Client: The target is the head-tail adaptor protein from Martelella: MQALDPGAFSVRLELLSPVSVSDGQGGAEISYSLVERLWARLEPVSIGFDEEANGSVVRVTHEIWMRARSDLAPGMRLRMGSRNFAINGWRDPDETGRYTVCRTEEVGL

The starting minibinder is: SLEELLRAIEDYADQITLLEQIIADIAEDIRRARAALEAAKGQSKEEFEKAREQLLQLKRIFKKKVRDLKEVMRAYQADVERAAQ

Folding the sequences together gives this model.
Amino acid sequence: MQALDPGAFSVRLELLSPVSVSDGQGGAEISYSLVERLWARLEPVSIGFDEEANGSVVRVTHEIWMRARSDLAPGMRLRMGSRNFAINGWRDPDETGRYTVCRTEEVGL
Amino acid sequence: SLEELLRAIEDYADQITLLEQIIADIAEDIRRARAALEAAKGQSKEEFEKAREQLLQLKRIFKKKVRDLKEVMRAYQADVERAAQ
Repeated sequence: MQALDPGAFSVRLELLSPVSVSDGQGGAEISYSLVERLWARLEPVSIGFDEEANGSVVRVTHEIWMRARSDLAPGMRLRMGSRNFAINGWRDPDETGRYTVCRTEEVGL
Repeated sequence: SLEELLRAIEDYADQITLLEQIIADIAEDIRRARAALEAAKGQSKEEFEKAREQLLQLKRIFKKKVRDLKEVMRAYQADVERAAQ
């Protein structure tokens, strides 16, 4: 197996966990709490368009590389400033236990 | 602002730690690749050439990560000096 080139981990991201918060009307809304700030590498994968009744919607996906971690869970996000990335899955890219790669979709586009 | 500068210093310190971990991992991979190259001397020419190329690729990656670390250390030091003013 060829050695994996980890590349540059030059992007600062915030890992966020979802929290249900009462809306004061008997319901709940999702907010996000900070788990940790981390260095990552963003690799764009695709840019797509969906046709909806309200016009075209842009869908952007990234693979986001980071040092290995075991605390990822469904519903978490990564945030870079005002940009938010929904985490759709993750894997160990080279089976060494050194890295985690998150499959993400940018939200709020 | 001073808050932004102190946050940048923390971010660089985290980045230095990350790069040191990556460099240590690559150094271990180089040690294993050197052993594999030595073992390949008694194998086919194809096996020897594969082992040699793997070692050379790891050395290139190692050198790049050392350069990256030096660059981050310089940025860290510059921000520490600015915070001291």

Consultant: The structures and binding effects here are all computed predictions, with nothing measured in a lab.

Client: What does R7->K + D14->L + K65->R do in the first round?

Consultant: Binder R7 lies against the target's like-charged R37, D14 forms a salt bridge with target R12, and K65 touches target P6 and hydrogen-bonds to G7's backbone. The set is expected to hurt. K7 stays near R37, L14 only grazes the target, and R65 pairs with target D5, while binder D25 loses its bridge to target R98. The lost bridges may outweigh the gains, and the start remains the parent.

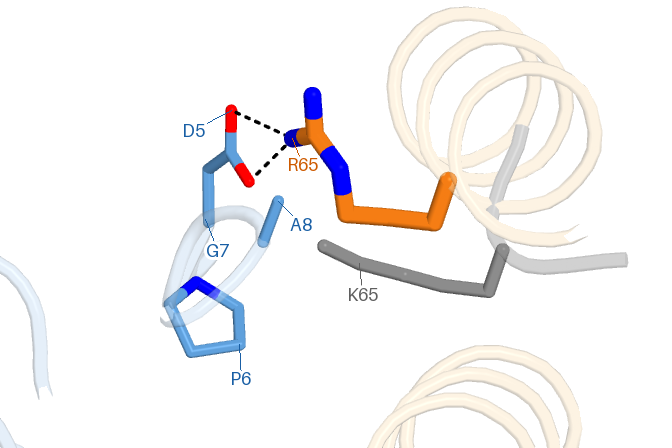
K65->R with target D5, P6 and G7, showing the old side chain in gray, the new in orange and target residues in blue. Each close-up shows one of several predicted models, with close polar atoms joined by dashes; some don't hold up in repeat predictions, and the text doesn't count them.

Client: And D14->G + L58->M?

Consultant: D14 pairs with target R12, and L58 skims target A3. This is predicted to weaken binding greatly. No reliable binding mode emerges. Glycine removes the charge and may loosen the first helix, though its effect can't be separated from methionine's.

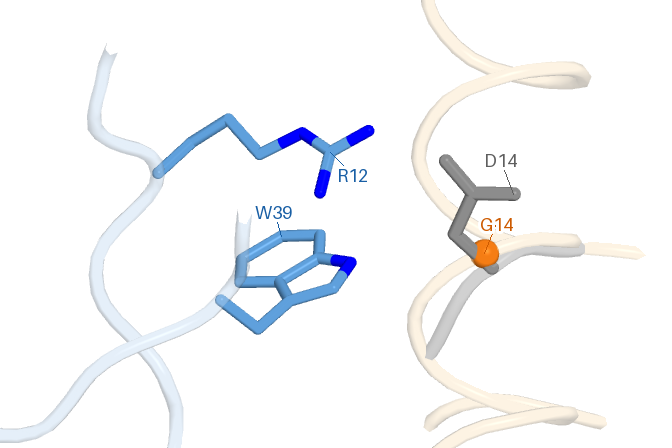
D14->G, overlaid on the parent's pose, with target R12 and W39.

Client: What about I26->Q + Q57->Y?

Consultant: I26 has no lasting target contact, and Q57 brushes target A3. The pair outperforms in silico and becomes the parent. Q26 lightly touches target P6, and Y57 grazes A3 and D5. Such faint contacts don't explain the gain.

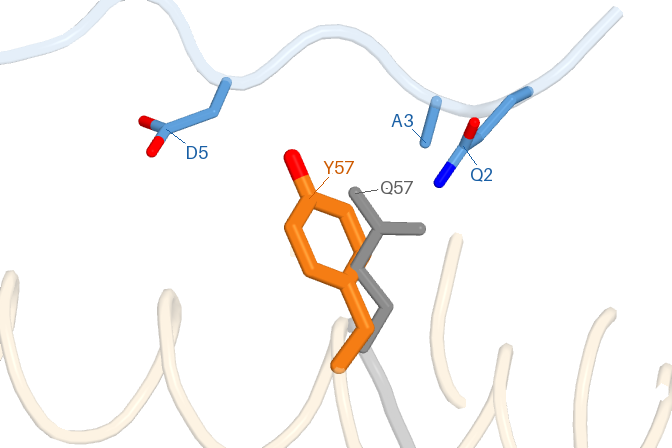
Q57->Y with target Q2, A3 and D5.

Client: How does L18->A + Q21->Y + D25->W fare?

Consultant: L18 rests on target F9, W39 and R67, Q21 skims R67, and D25 bridges to target R67 and R98. These edits are predicted to be very harmful. The binder can't be placed with confidence, plausibly because a hydrophobic anchor and a charged anchor vanish together.

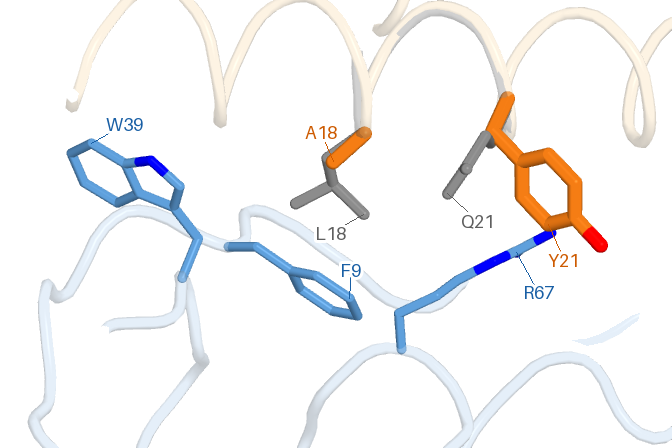
L18->A + Q21->Y, overlaid on the parent's pose, with target F9, W39 and R67.

Client: And Q15->I + Q21->D?

Consultant: Q15 lies against target W39, and Q21 just reaches target R67. The variant underperforms in silico. I15 and D21 keep those same contacts, so the cause is unclear. Isoleucine's lack of a hydrogen-bonding side chain is one possibility.

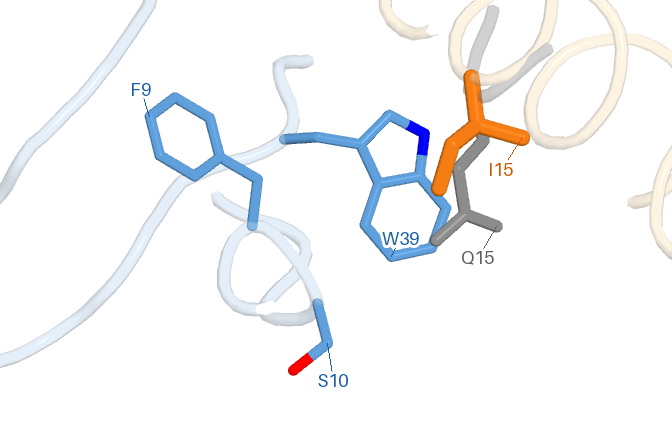
Q15->I with target F9, S10 and W39.

Client: What happens with R7->E + Q21->W + I61->R?

Consultant: R7 sits against target R37, Q21 grazes target R67, and I61, on the second helix, leans on target D5. This round is expected to hurt badly. It gives no trustworthy pose, even though E7 and R61 look like good charge partners for R37 and D5. No single edit can be blamed.

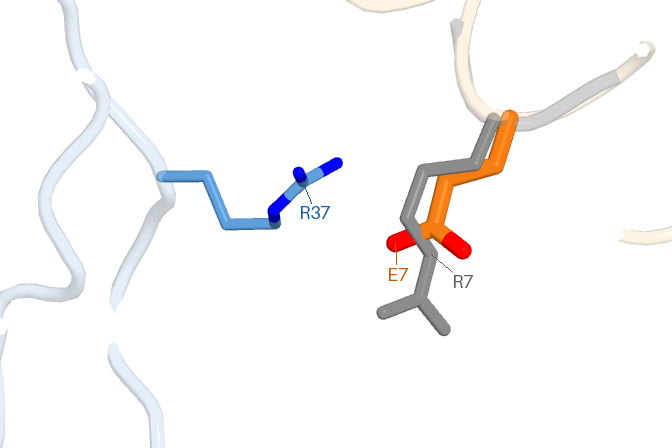
R7->E, overlaid on the parent's pose, with target R37.

Client: And D11->A + I61->M?

Consultant: D11 bridges to target R12 and R37 and has a backbone hydrogen bond with W39, while I61 contacts target D5. Binding is predicted to weaken. A11 keeps the hydrogen bond and nestles against R12 and W39, but it can't form salt bridges, and M61 hardly reaches D5. Either loss could matter.

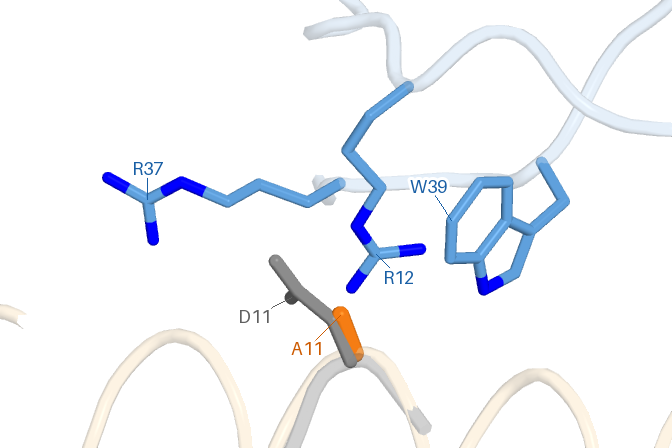
D11->A with target R12, R37 and W39.

Client: What about R7->E + Q21->W + Y57->E?

Consultant: R7 adjoins target R37, Q21 brushes target R67, and Y57 skims target A3 and D5. The combination heavily underperforms in silico. E7 does bridge to R37 and W21 settles on R67, but E57 loses touch with the target and binder L18 comes off target W39. The new contacts may come at the expense of more useful packing.

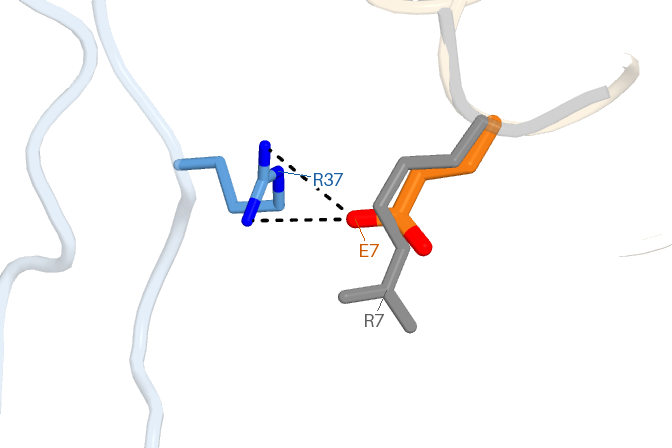
R7->E with target R37.

Client: How about I61->T + K65->H?

Consultant: I61 rests on target D5, and K65 hydrogen-bonds to the backbone of target G7. The pair is predicted to be harmful. T61 makes no lasting contact, and H65 only grazes target P6 and G7. Both replacements have less reach, which probably loosens the second helix's hold on this loop.

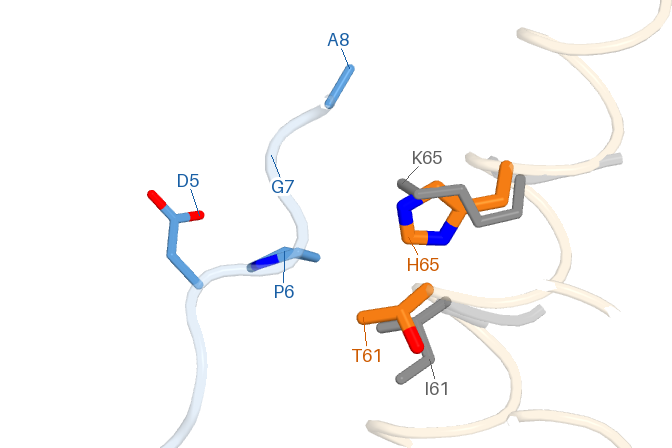
I61->T + K65->H with target D5, P6 and G7.

Client: And R7->F + D29->Y?

Consultant: R7 lies along target R37, while D29 touches target A3 and pairs with R98. Much weaker binding is predicted. The placement becomes uncertain. Trading an acid beside R98 for a bulky neutral ring is a plausible cause, though F7 may contribute.

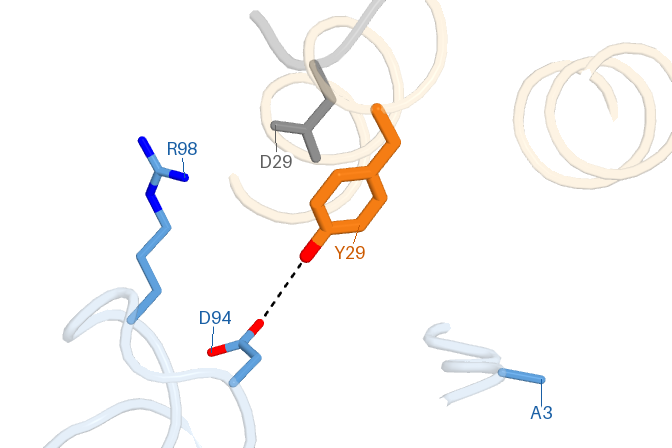
D29->Y with target A3, D94 and R98.

Client: What does D25->Y + I61->K do?

Consultant: D25 bridges to target R67 and R98, with a backbone hydrogen bond to the latter, and I61 meets target D5. The edits are expected to hurt severely. No dependable pose remains. As in the earlier round replacing D25, those arginines lose a shared acidic partner, which may be the reason.

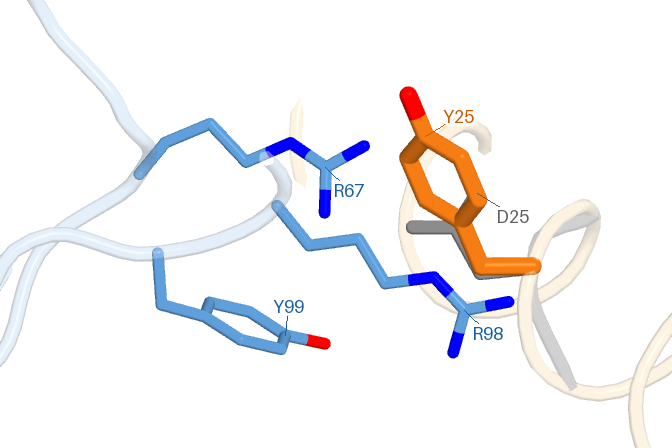
D25->Y, overlaid on the parent's pose, with target R67, R98 and Y99.

Client: And R7->E + D14->M + Q15->M?

Consultant: R7 touches target R37, D14 pairs with target R12, and Q15 rests on target W39. This set underperforms in silico. E7 picks up a bridge to R12, and both methionines lie against W39, but binder L18 loses that ring. They may be crowding the leucine away.

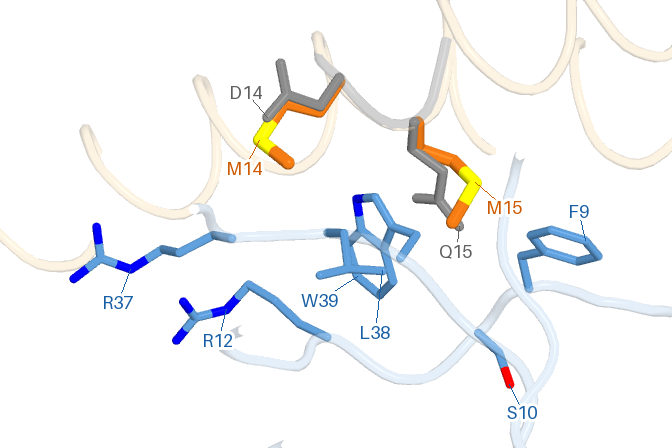
D14->M + Q15->M with target R12, R37 and W39.

Client: What about R7->E + I61->K?

Consultant: R7 faces target R37, and I61 leans on target D5. Together the edits are predicted to be harmful. E7 turns a repulsion into a salt bridge, and K61 still touches D5, though without bridging to it. The contacts don't account for the decline.

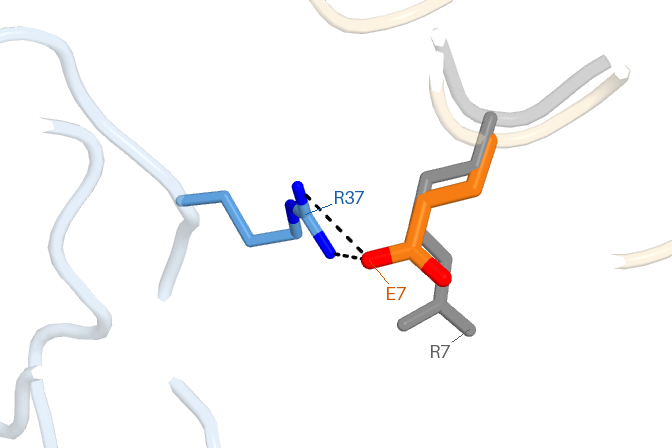
R7->E with target R37.

Client: How does Q21->D + D68->E + V80->I fare?

Consultant: Q21 skims target R67, while D68 and V80 have no consistent target contact. This is predicted to strengthen binding, and all three edits pass into the new parent. D21 still only grazes R67 and I80 stays off the target, but E68 reaches target A8. Binder Y57 gains a hydrogen bond to target A3's backbone, and binder K64 bridges to target D5. Glutamate's extra length may help seat the second helix, although no variant isolates it.

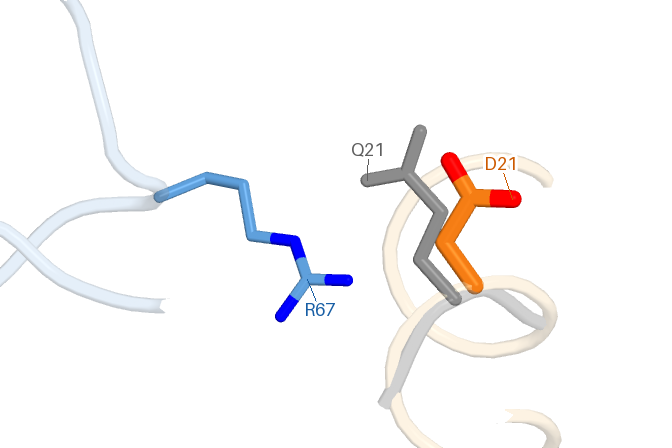
Q21->D with target R67.

Client: And Q15->W + D21->W + Q54->Y?

Consultant: In this parent, Q15 hydrogen-bonds to target F9's backbone and touches W39, D21 brushes target R67, and Q54 hydrogen-bonds to target Q2. The variant underperforms by a wide margin in silico. W15 keeps those contacts and adds target S10, W21 lies on R67, and Y54 meets Q2 and bonds to A3's backbone. However, binder I22 leaves F9, so the large rings may spoil the close fit.

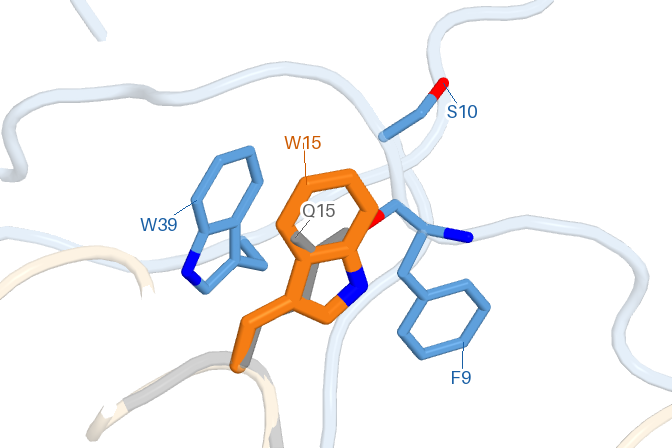
Q15->W with target F9, S10 and W39.

Client: What about L19->W + V66->T?

Consultant: Neither original residue touches the target consistently. The pair is expected to hurt a great deal. W19 and binder K65 reach target P6, while T66 stays off the interface. Binder Q15 and Y57 lose their bonds to the target backbone, and I61 leaves target D5. The ring may disturb the seating, or threonine may unsettle the helix.

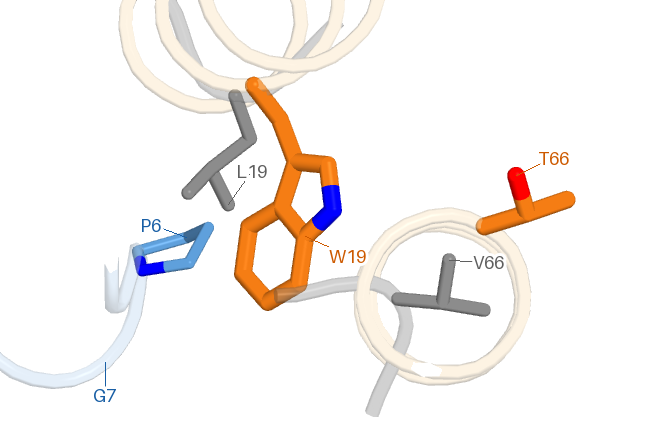
L19->W + V66->T with target P6 and G7.

Client: And L19->W + K65->H?

Consultant: L19 lacks a regular target partner, and K65 bonds to target G7's backbone. This is predicted to be harmless but no real gain, so the parent stays. The binder shifts, with W19 on target P6 and G7 and H65 on P6. Binder I22 gains target P6 and R67, perhaps offsetting the loss of Q15's bond to target F9, L18's contact with target W39 and I61's with target D5. W19 is therefore tolerable in some settings, which casts suspicion on V66->T in the previous round.

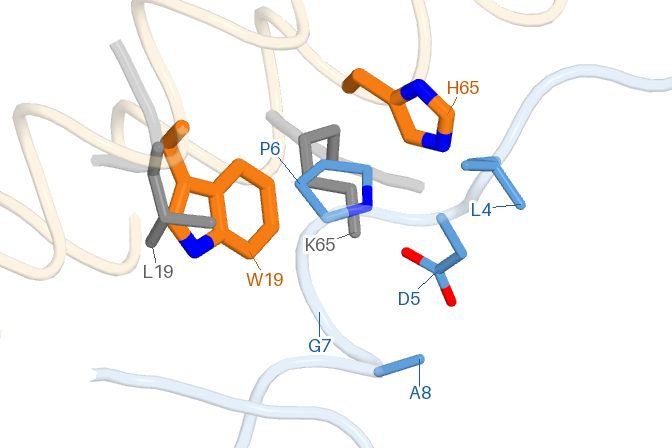
L19->W + K65->H with target D5, P6 and G7.

Client: What does Q15->R + I61->T + E68->R do?

Consultant: Q15 engages target F9 and W39, I61 touches target D5, and E68 meets target A8. The set is predicted to weaken binding. R15 preserves its contacts, but T61 and R68 disengage and the binder moves. Binder Y57, K64 and K65 lose their polar links to the target loop, suggesting that the trouble lies along the second helix.

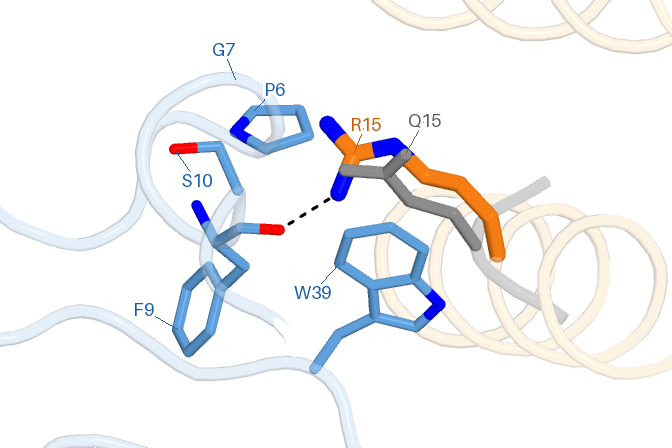
Q15->R with target F9, S10 and W39.

Client: Which design comes out best overall?

Consultant: The one carrying Q21->D + I26->Q + Q57->Y + D68->E + V80->I, which far outperforms the start in silico and has a confidently predicted interface: SLEELLRAIEDYADQITLLEDIIADQAEDIRRARAALEAAKGQSKEEFEKAREQLLYLKRIFKKKVRELKEVMRAYQADIERAAQ

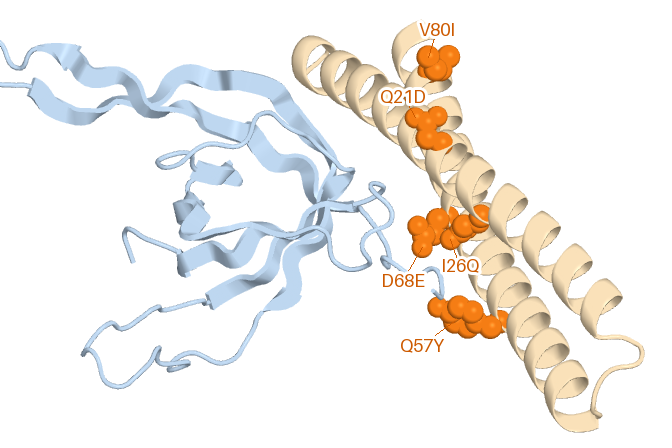
The whole final complex, with the target in pale blue, the binder in pale orange and side chains that differ from the start as orange spheres.

Client: So what does this target want from a binder?

Consultant: The predictions favor a first helix with acids flanking a hydrophobic center. Binder D11 and D14 meet target R12, with D11 also reaching R37. Binder D25 and D29 meet target R98, with D25 also reaching R67. Between them, aliphatic L18 and I22 cover target F9, L18 also lies on target W39, and polar Q15 bonds to F9's backbone.

On the second helix, they favor side chains that reach the target loop from Q2 to A8: hydrogen-bonding Q54, Y57 and K65, hydrophobic I61, positive K64 opposite target D5, and the longer acid E68.

They disfavor removing the anchoring acids, replacing I61 or putting large aromatics at binder position 21, and no variant matching the target's charge with R7->E comes out ahead. Because the edits all come in groups, these preferences are inferences, but new contacts seldom appear to repay the loss of existing ones.